The target is an Alba-like domain-containing DNA/RNA-binding protein from Methanobacterium.

Target sequence: MIVKIGTKKAGSYIDFIKHNPCEILEILSKGFNNSKAVYVAAVMGEQGYNITDFNICTENIGKREPLAVLKIEMRANNGSKVKFG

Starting antibody Fv, with heavy (HC) and light (LC) chains each numbered sequentially: VH: DVQLQESGPSLVKPSQTLSLTCSVTGDSISSDFWSWIRKFPGNRLEYMGYVFSSEILFYNPSLKSRISITRDTSKNQYYLDLNSVTTEDTATYYCANDELDYWGQGTLVTVSA VL: DIVLTQSPATLSVTPGNSVSLSCRASQSSMGEYHWYQQKSHESPRLLIKAISERMSGIPSRFSGSGSGTDFTLSINSVETEDFGMYFCQQELSSAVTFGGGTKLEIK

The predicted pose of the binder on its target:
Amino acid sequence: MIVKIGTKKAGSYIDFIKHNPCEILEILSKGFNNSKAVYVAAVMGEQGYNITDFNICTENIGKREPLAVLKIEMRANNGSKVKFG
Amino acid sequence: DVQLQESGPSLVKPSQTLSLTCSVTGDSISSDFWSWIRKFPGNRLEYMGYVFSSEILFYNPSLKSRISITRDTSKNQYYLDLNSVTTEDTATYYCANDELDYWGQGTLVTVSA
Amino acid sequence: DIVLTQSPATLSVTPGNSVSLSCRASQSSMGEYHWYQQKSHESPRLLIKAISERMSGIPSRFSGSGSGTDFTLSINSVETEDFGMYFCQQELSSAVTFGGGTKLEIK
């Protein structure tokens, strides 16, 4: 599932992911939304996802500031609850 | 100001690939995500997907593996390829920026034998 | 998947009167909602962003409201230039969905 972080509050994206559980979660963001994407990923890490890839892309656009784009790939820990035992 | 312009054939035969180009002026395509949208006869709009790079893109699941959106930063253009078209793919095709506040003028593509 | 149902499909109005256009989501979500106008032979134009935020250059007679599953575009004192199609659009993540549209026409 691909979640592109926009201008909504982080809680909105977190709630969306909780209501749409998936095995592979990809969080995308650009510019000022990148800090929000990191926060969403950290929260989802507490919700049974693990970061499997973390990519920062920048584009050399000449006279403009480079656009920083973040791609965080996460995988669900398992298909069922894990008990310590 | 950002301006977008669609170009490509207006008539495509069934089973062929529909290929369109969006030319962007007033901004670099490297600075944003870029979208394709189509409007069917009867005024139904469908979001087709977006591209940022070959590794960072999204395709509407309704189009499954038929769609490809690519870009060429040296030409400041991005592209739509829609494979195996049928008459149901007849629509006006729009390119647009990420926030959908800048749109091209649209190009009507008719799929007909 | 979210379905956006716009009603009515066609709305006939005499210029000078006020109207409300409805957009209903099939389920509650944390999605963001937007409104577009499309006149004949033109591209869609973003009118209202994020439920109620009017875009620059959009007349103050346009306003948006709503919450949950029910969203409304209001046009106070409709002018002849306002006739055309109106679409609501929901986005959350990469999922972007448009409503079926409401045609605003002269009565």
């Amino acid at each position: 599932m691909i979640v592109k972080i926009g201008t909504k509050k982080a809680g909105s994206y977190i709630d969306f992911i909780k209501h749409n559980p998936c095995e592979i979660l990809e969080i995308l963001s650009k510019g000022f939304n990148n800090s929000k994407a990191v926060y969403v990923a950290a929260v989802m890490g507490e919700q049974g996802y693990n970061i499997t890839d973390f990519n920062i892309c920048t584009e050399n656009i000449g006279k403009r500031e480079p656009l920083a784009v973040l791609k965080i790939e996460m995988r669900a820990n398992n298909g069922s609850k894990v008990k310590f035992g | 100001d950002v301006q977008l312009q669609e170009s490509g054939p207006s008539l495509v035969k069934p089973s062929q690939t529909l290929s369109l180009t969006c030319s962007v002026t007033g901004d670099s395509i490297s600075s944003d995500f870029w979208s394709w949208i189509r409007k069917f006869p009867g005024n139904r709009l469908e979001y087709m997907g977006y591209v940022f790079s070959s590794e960072i893109l999204f395709y509407n699941p309704s189009l499954k593996s038929r769609i490809s959106i690519t870009r060429d930063t040296s030409k400041n253009q991005y592209y739509l390829d829609l494979n195996s078209v049928t008459t149901e793919d007849t629509a006006t095709y729009y390119c647009a920026n990420d926030e959908l506040d800048y749109w091209g003028q649209g190009t009507l593509v008719t799929v007909s034998a | 998947d979210i379905v956006l149902t716009q009603s009515p499909a066609t709305l006939s109005v005499t210029p000078g009167n006020s109207v409300s256009l409805s957009c209903r989501a099939s389920q509650s979500s944390m999605g963001e909602y937007h409104w577009y106008q499309q006149k004949s032979h033109e591209s869609p134009r973003l009118l209202i962003k994020a439920i109620s935020e009017r875009m620059s250059g959009i007349p103050s007679r346009f306003s948006g409201s709503g919450s949950g599953t029910d969203f409304t575009l209001s046009i106070n004192s409709v002018e002849t230039e306002d006739f055309g199609m109106y679409f609501c659009q929901q986005e959350l993540s990469s999922a972007v969905t448009f409503g079926g549209g409401t045609k605003l026409e002269i009565k």

All structures and binding changes here are computed predictions, not experimental observations.

## Replacements in both chains

What happens with HC G26I and F33L plus LC L92F and S94T? HC Gly26 has no lasting contact, HC Phe33 meets target Lys4, Lys30 and Val69, and LC Leu92 and Ser94 meet target Phe16 and Ile2, respectively.

The variant is expected to hurt binding, so the starting design remains the reference. It cannot be placed reliably on the target. Losing the broad HC Phe33 ring may matter, but no replacement is isolated.

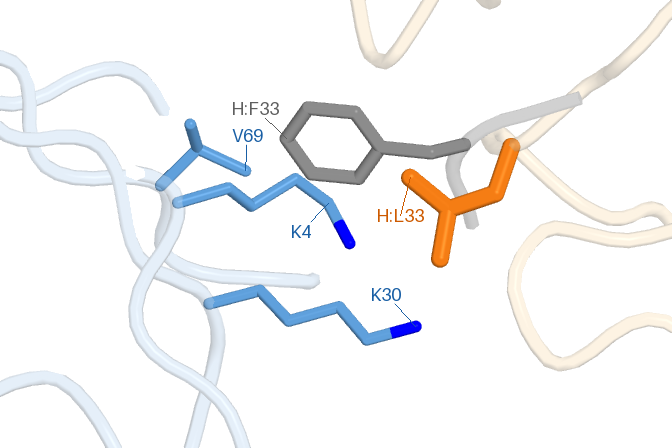
HC F33L, overlaid on the earlier pose, near target Lys4, Lys30 and Val69 (old side chain gray, new orange, target blue). These views use one predicted model apiece and draw its polar contacts as dashes; the text follows the consensus of the predictions, so the two can differ.

## The first loops

What about HC S30I with LC G31N? The serine lies against target Glu59, and the glycine's backbone hydrogen-bonds to target Lys8.

This pair is inferior by the score, and its placement is uncertain. Both positions gain bulk, which may crowd the loops.

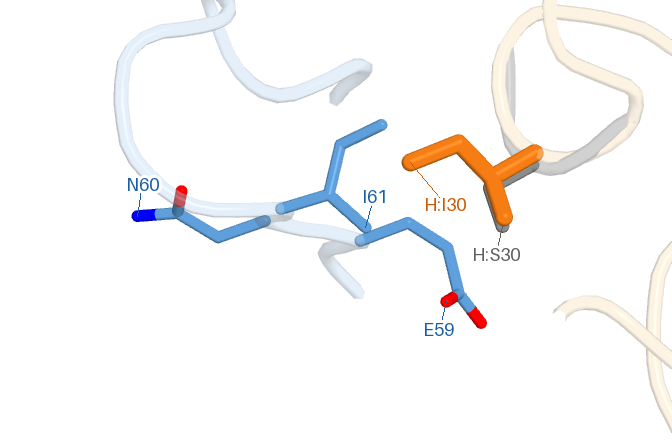
HC S30I with target Glu59, Asn60 and Ile61.

## Serine to threonine

How do HC S31T and LC S94T fare? The serines touch target Ile61 and Ile2, respectively.

They are expected to hurt. Each adds only a methyl group, and without a dependable pose the cause stays unclear.

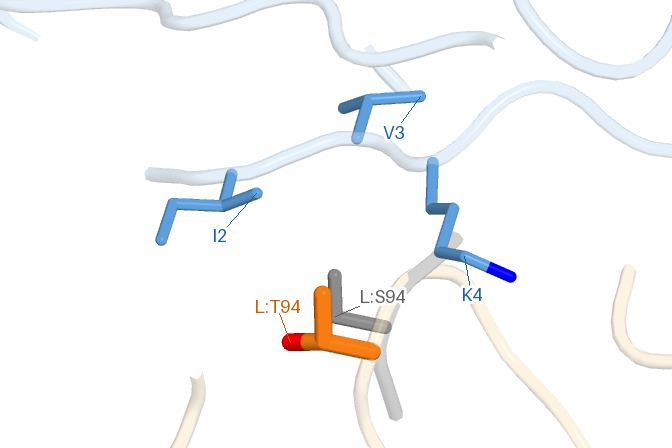
LC S94T with target Ile2, Val3 and Lys4.

## Larger side chains in CDR-H1

What follows from HC G26Y and S28R? Gly26 makes no persistent contact, while Ser28 rests against target Ile61.

The variant is about level by the score, and the reference stays. HC Tyr26 finds no partner and HC Arg28 still meets target Ile61, so the added bulk seems tolerated but unused.

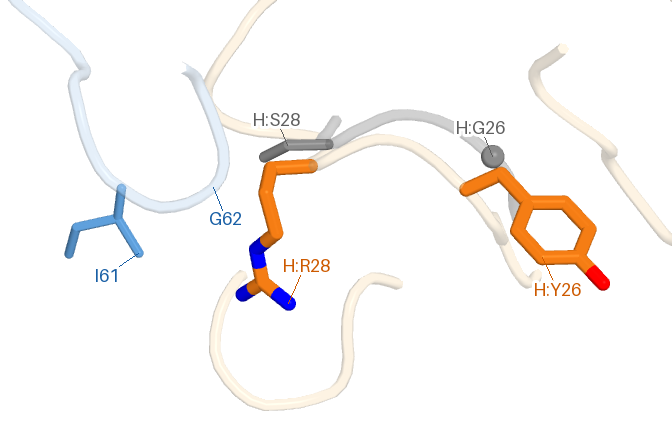
HC S28R and G26Y with target Ile61 and Gly62.

## CDR-H2 and CDR-L3

What do HC F52E, I56Y and F58A do alongside LC S93M? HC Phe52 covers target Glu59, Leu67 and Val69, HC Ile56 meets target Leu28 and Lys71, and HC Phe58 grazes target Ile2. LC Ser93 touches target Val3 and Phe16.

Together they are expected to hurt greatly. No trustworthy pose emerges, though an acid at HC 52 would plausibly suit neither the greasy patch nor target Glu59.

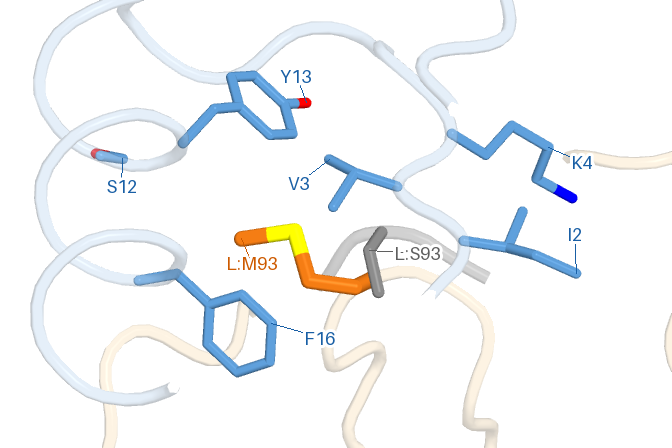
LC S93M with target Ile2, Val3, Lys4, Ser12, Tyr13 and Phe16.

## An aspartate and a leucine

How does HC F52L fare with HC S28D? Phe52 spans target Glu59, Leu67 and Val69, and Ser28 adjoins target Ile61.

The result is far inferior by the score, with the pose unresolved. Both variants lacking HC Phe52 fall sharply, suggesting that its ring matters, although each carries other replacements.

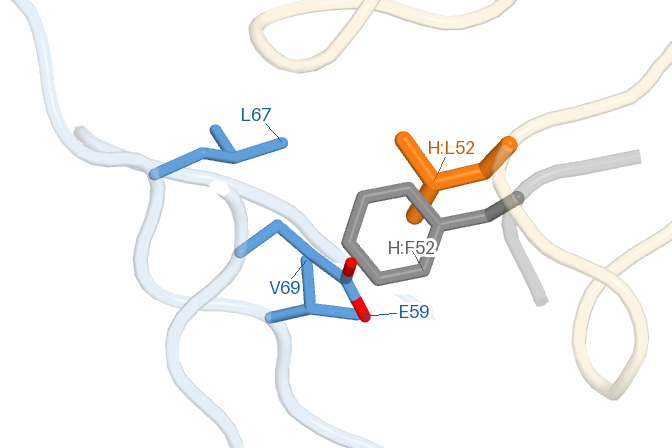
HC F52L with target Glu59, Leu67 and Val69.

## Two CDR-L1 positions

What comes of LC S29D and Y33V, where neither original residue keeps contact with the target?

The pair is expected to help and becomes the reference. LC Asp29 sits near the like-charged target Asp15 and LC Val33 only brushes target Lys8, which hardly explains the gain.

The benefit may be indirect: HC Glu99 gains a salt bridge to target Lys30, LC Ile2 reaches target Phe16, and the backbone hydrogen bond to target Lys8 passes from LC Gly31 to LC Glu32.

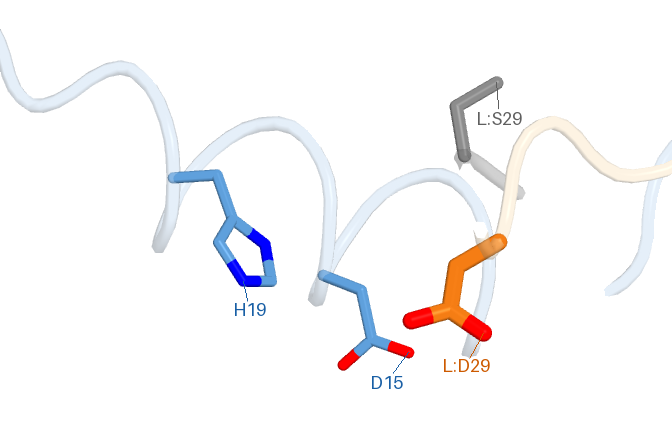
LC S29D near target Asp15 and His19, with the old binder overlaid on the new pose.

## Positions 92 and 94

How does the reference respond to LC L92F and S94N? Leu92 now contacts target Lys8, Ser12, Tyr13 and Phe16, while Ser94 makes two hydrogen bonds to the backbone of target Ile2.

The variant is inferior by the score and is dropped. LC Phe92 misses target Tyr13, and LC Asn94 keeps only the bond between backbones. HC contacts with target Glu59, Ile61 and Lys71 also lapse, so the cost may be spread across the interface.

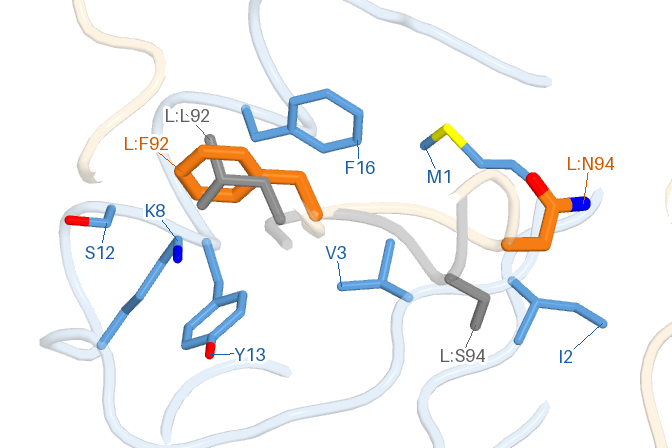
LC L92F and S94N with target Ile2, Lys8, Ser12, Tyr13 and Phe16.

## Position 32 and CDR-L3

What if HC D32S joins LC E32D, L92F and S93V? HC Asp32 forms a salt bridge with target Lys30, and the LC Glu32 backbone bonds to target Lys8. LC Leu92 meets target Lys8, Ser12, Tyr13 and Phe16, and LC Ser93 only Phe16.

This variant is superior by the score and takes over as the reference. The pose shifts: HC Ser32 hydrogen-bonds to target Glu59, and the LC Asp32 backbone to target Thr7. LC Phe92 keeps the leucine's partners, while LC Val93 reaches target Val3, Tyr13 and Phe16.

Fuller nonpolar cover of the target helix and one less acid near target Glu59 may both contribute. L92F also appears in two inferior variants, so it cannot take the credit alone.

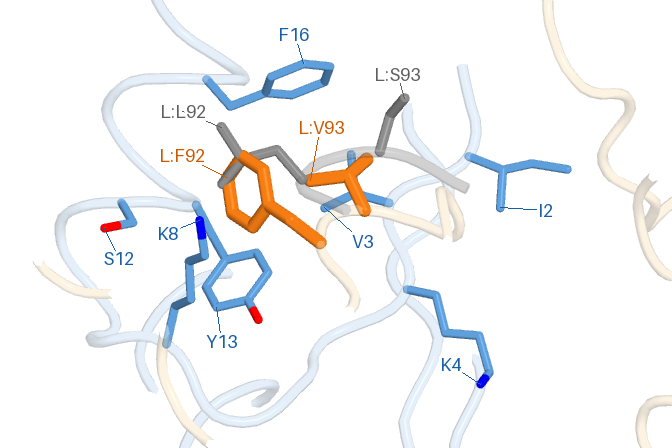
LC L92F and S93V with target Val3, Lys8, Ser12, Tyr13 and Phe16.

## Aromatics in CDR-L3

What is the effect of LC V93Y and S94W? Val93 nestles against target Val3, Tyr13 and Phe16, while Ser94 now just skims target Lys4.

A large loss is predicted: the variant is far inferior by the score. LC Tyr93 bonds backbone to backbone with target Lys4, and LC Trp94 meets target Phe16. However, Tyr93 takes over target Lys8, Ser12 and Tyr13 from LC Phe92, suggesting that the rings compete for one surface.

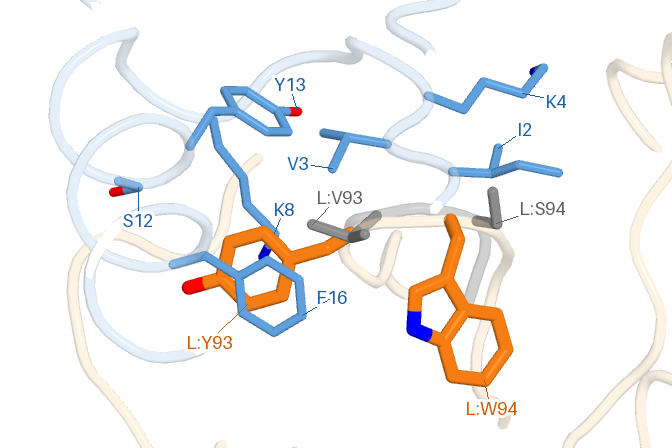
LC V93Y and S94W with target Val3, Lys4, Lys8, Ser12, Tyr13 and Phe16.

## The third loops

Where do HC Y102L and LC S94R lead? The tyrosine lies against target Ile61 and Arg64, and the serine lightly touches target Lys4.

They are expected to hurt badly. HC Leu102 scarcely reaches either partner, and LC Arg94 merely grazes target Ile2. Losing the ring's broad face probably outweighs a new salt bridge from LC Glu91 to target Lys4, though the arginine may share the blame.

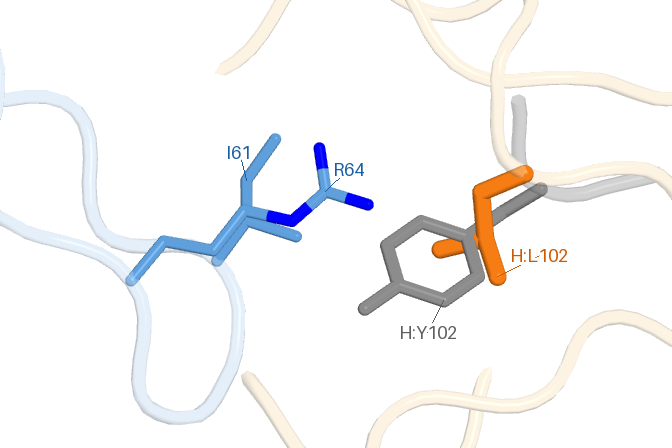
HC Y102L with target Ile61 and Arg64.

## Positions 92 and 93

What about LC F92Y and V93G? Together, Phe92 and Val93 cover target Val3, Lys8, Ser12, Tyr13 and Phe16.

By the score, this variant is much inferior. LC Tyr92 retains only target Phe16, and LC Gly93 makes faint contact with target Lys4 and Phe16. Removing the valine side chain likely leaves a gap, and the added hydroxyl may fit poorly.

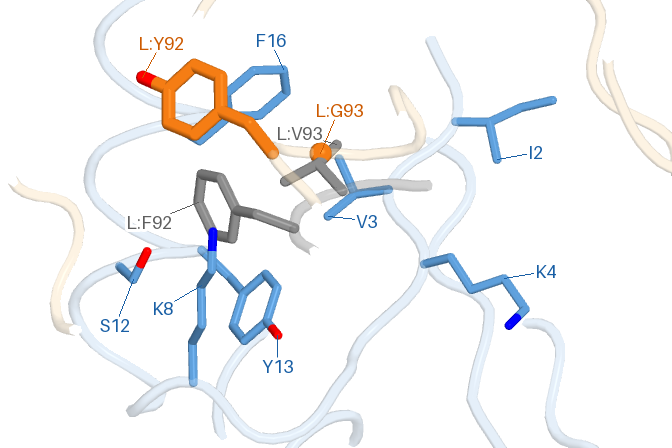
LC F92Y and V93G with target Val3, Lys4, Lys8, Ser12, Tyr13 and Phe16.

## Polar groups on the HC

How do HC D27I, Y50F, E55S and E99I fare? Asp27 touches target Ile61 and hydrogen-bonds to the target Gly62 backbone. Tyr50 meets target Lys4, Glu55 brushes target Ile2, and Glu99 pairs with target Lys30 while lying near target Glu59.

The set is expected to hurt severely. HC Ile27 keeps target Ile61 but loses the hydrogen bond, and HC Phe50 moves to target Leu28. HC Ser55 and Ile99 make only glancing contacts. Removing three acids probably suits this lysine-rich face poorly.

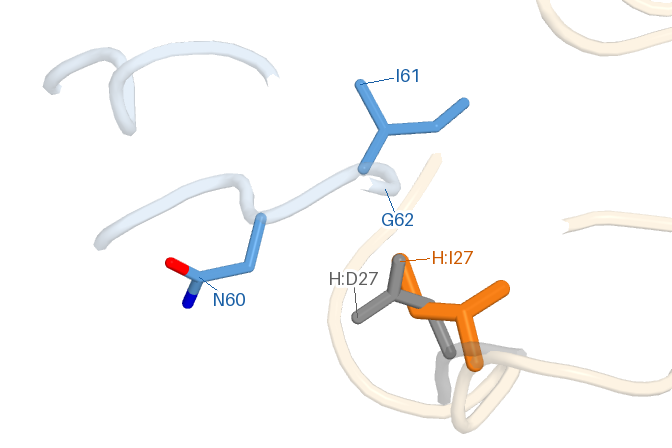
HC D27I with target Asn60, Ile61 and Gly62.

## HC 27 and 50 with LC partners

What if HC D27I and Y50F accompany LC G31Y and S94T? HC Asp27 engages target Ile61 and Gly62, and HC Tyr50 target Lys4. LC Gly31 skims target Thr7 and Lys8, and LC Ser94 target Lys4.

The variant is inferior by the score. LC Tyr31 settles against target Lys8 and LC Thr94 against target Ile2, but HC Phe50 loses contact. The hydrogen bonds to target Gly62 and Thr7 disappear, and the added packing apparently fails to compensate.

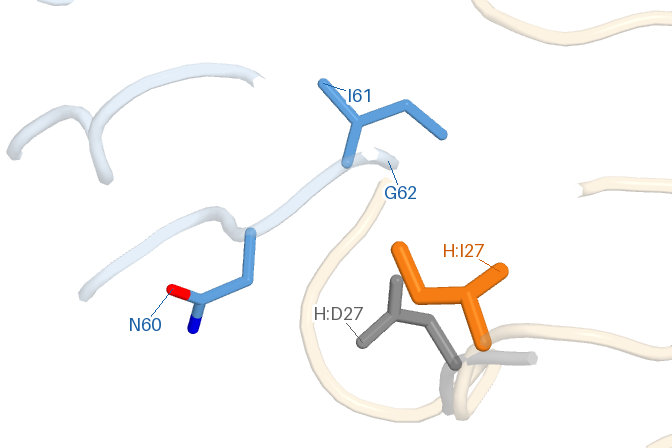
HC D27I beside target Asn60, Ile61 and Gly62.

## Around the target's lysines

What results from HC Y50E with LC G31Q, D32E and S94L? HC Tyr50 rests against target Lys4, which LC Ser94 grazes. LC Gly31 brushes target Thr7 and Lys8, and the LC Asp32 backbone bonds to target Thr7.

These replacements are expected to hurt greatly, despite a salt bridge between HC Glu50 and target Lys4. LC Glu32 loses the hydrogen bond, LC Leu94 hardly reaches target Ile2, and LC Gln31 meets target Lys9 in place of LC Asp29. Longer side chains may unsettle this loop.

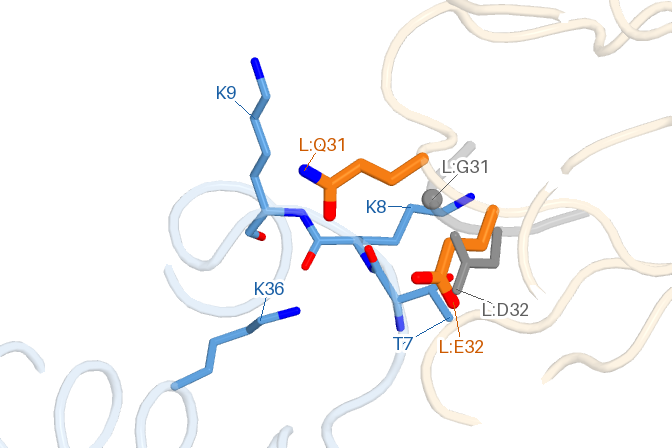
LC G31Q and D32E with target Thr7, Lys8, Lys9 and Lys36.

## What does this target want?

The best design carries HC D32S and LC S29D, E32D, Y33V, L92F and S93V. It is far superior to the start by the score, with moderate confidence in its predicted interface.

Final sequence: VH: DVQLQESGPSLVKPSQTLSLTCSVTGDSISSSFWSWIRKFPGNRLEYMGYVFSSEILFYNPSLKSRISITRDTSKNQYYLDLNSVTTEDTATYYCANDELDYWGQGTLVTVSA VL: DIVLTQSPATLSVTPGNSVSLSCRASQSDMGDVHWYQQKSHESPRLLIKAISERMSGIPSRFSGSGSGTDFTLSINSVETEDFGMYFCQQEFVSAVTFGGGTKLEIK

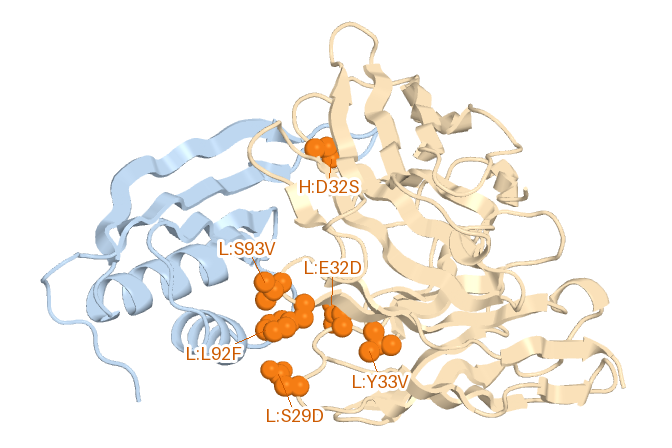
The final complex, target pale blue and binder pale orange, with side chains that differ from the start as orange spheres.

The predictions favor nonpolar cover of target Tyr13 and Phe16, with phenylalanine at LC 92 and compact valine at LC 93. On the target's strands, they favor HC Phe33, Tyr50, Phe52 and Ile56 over Lys4, Leu28 and Val69. HC Tyr102 supplies a ring against target Ile61 and Arg64.

Acids at HC 98, 99 and 101 pair with target Lys4, Lys30 and Arg64, while neutral HC Ser32 suits target Glu59. HC Asp27 and LC Asp29 and Asp32 hydrogen-bond to the target's loops.

Since replacements always come in groups, the cautions are tentative: avoid removing the interface rings or the acids that bond to the target, crowding CDR-L3, or enlarging LC Gly31 or Ser94.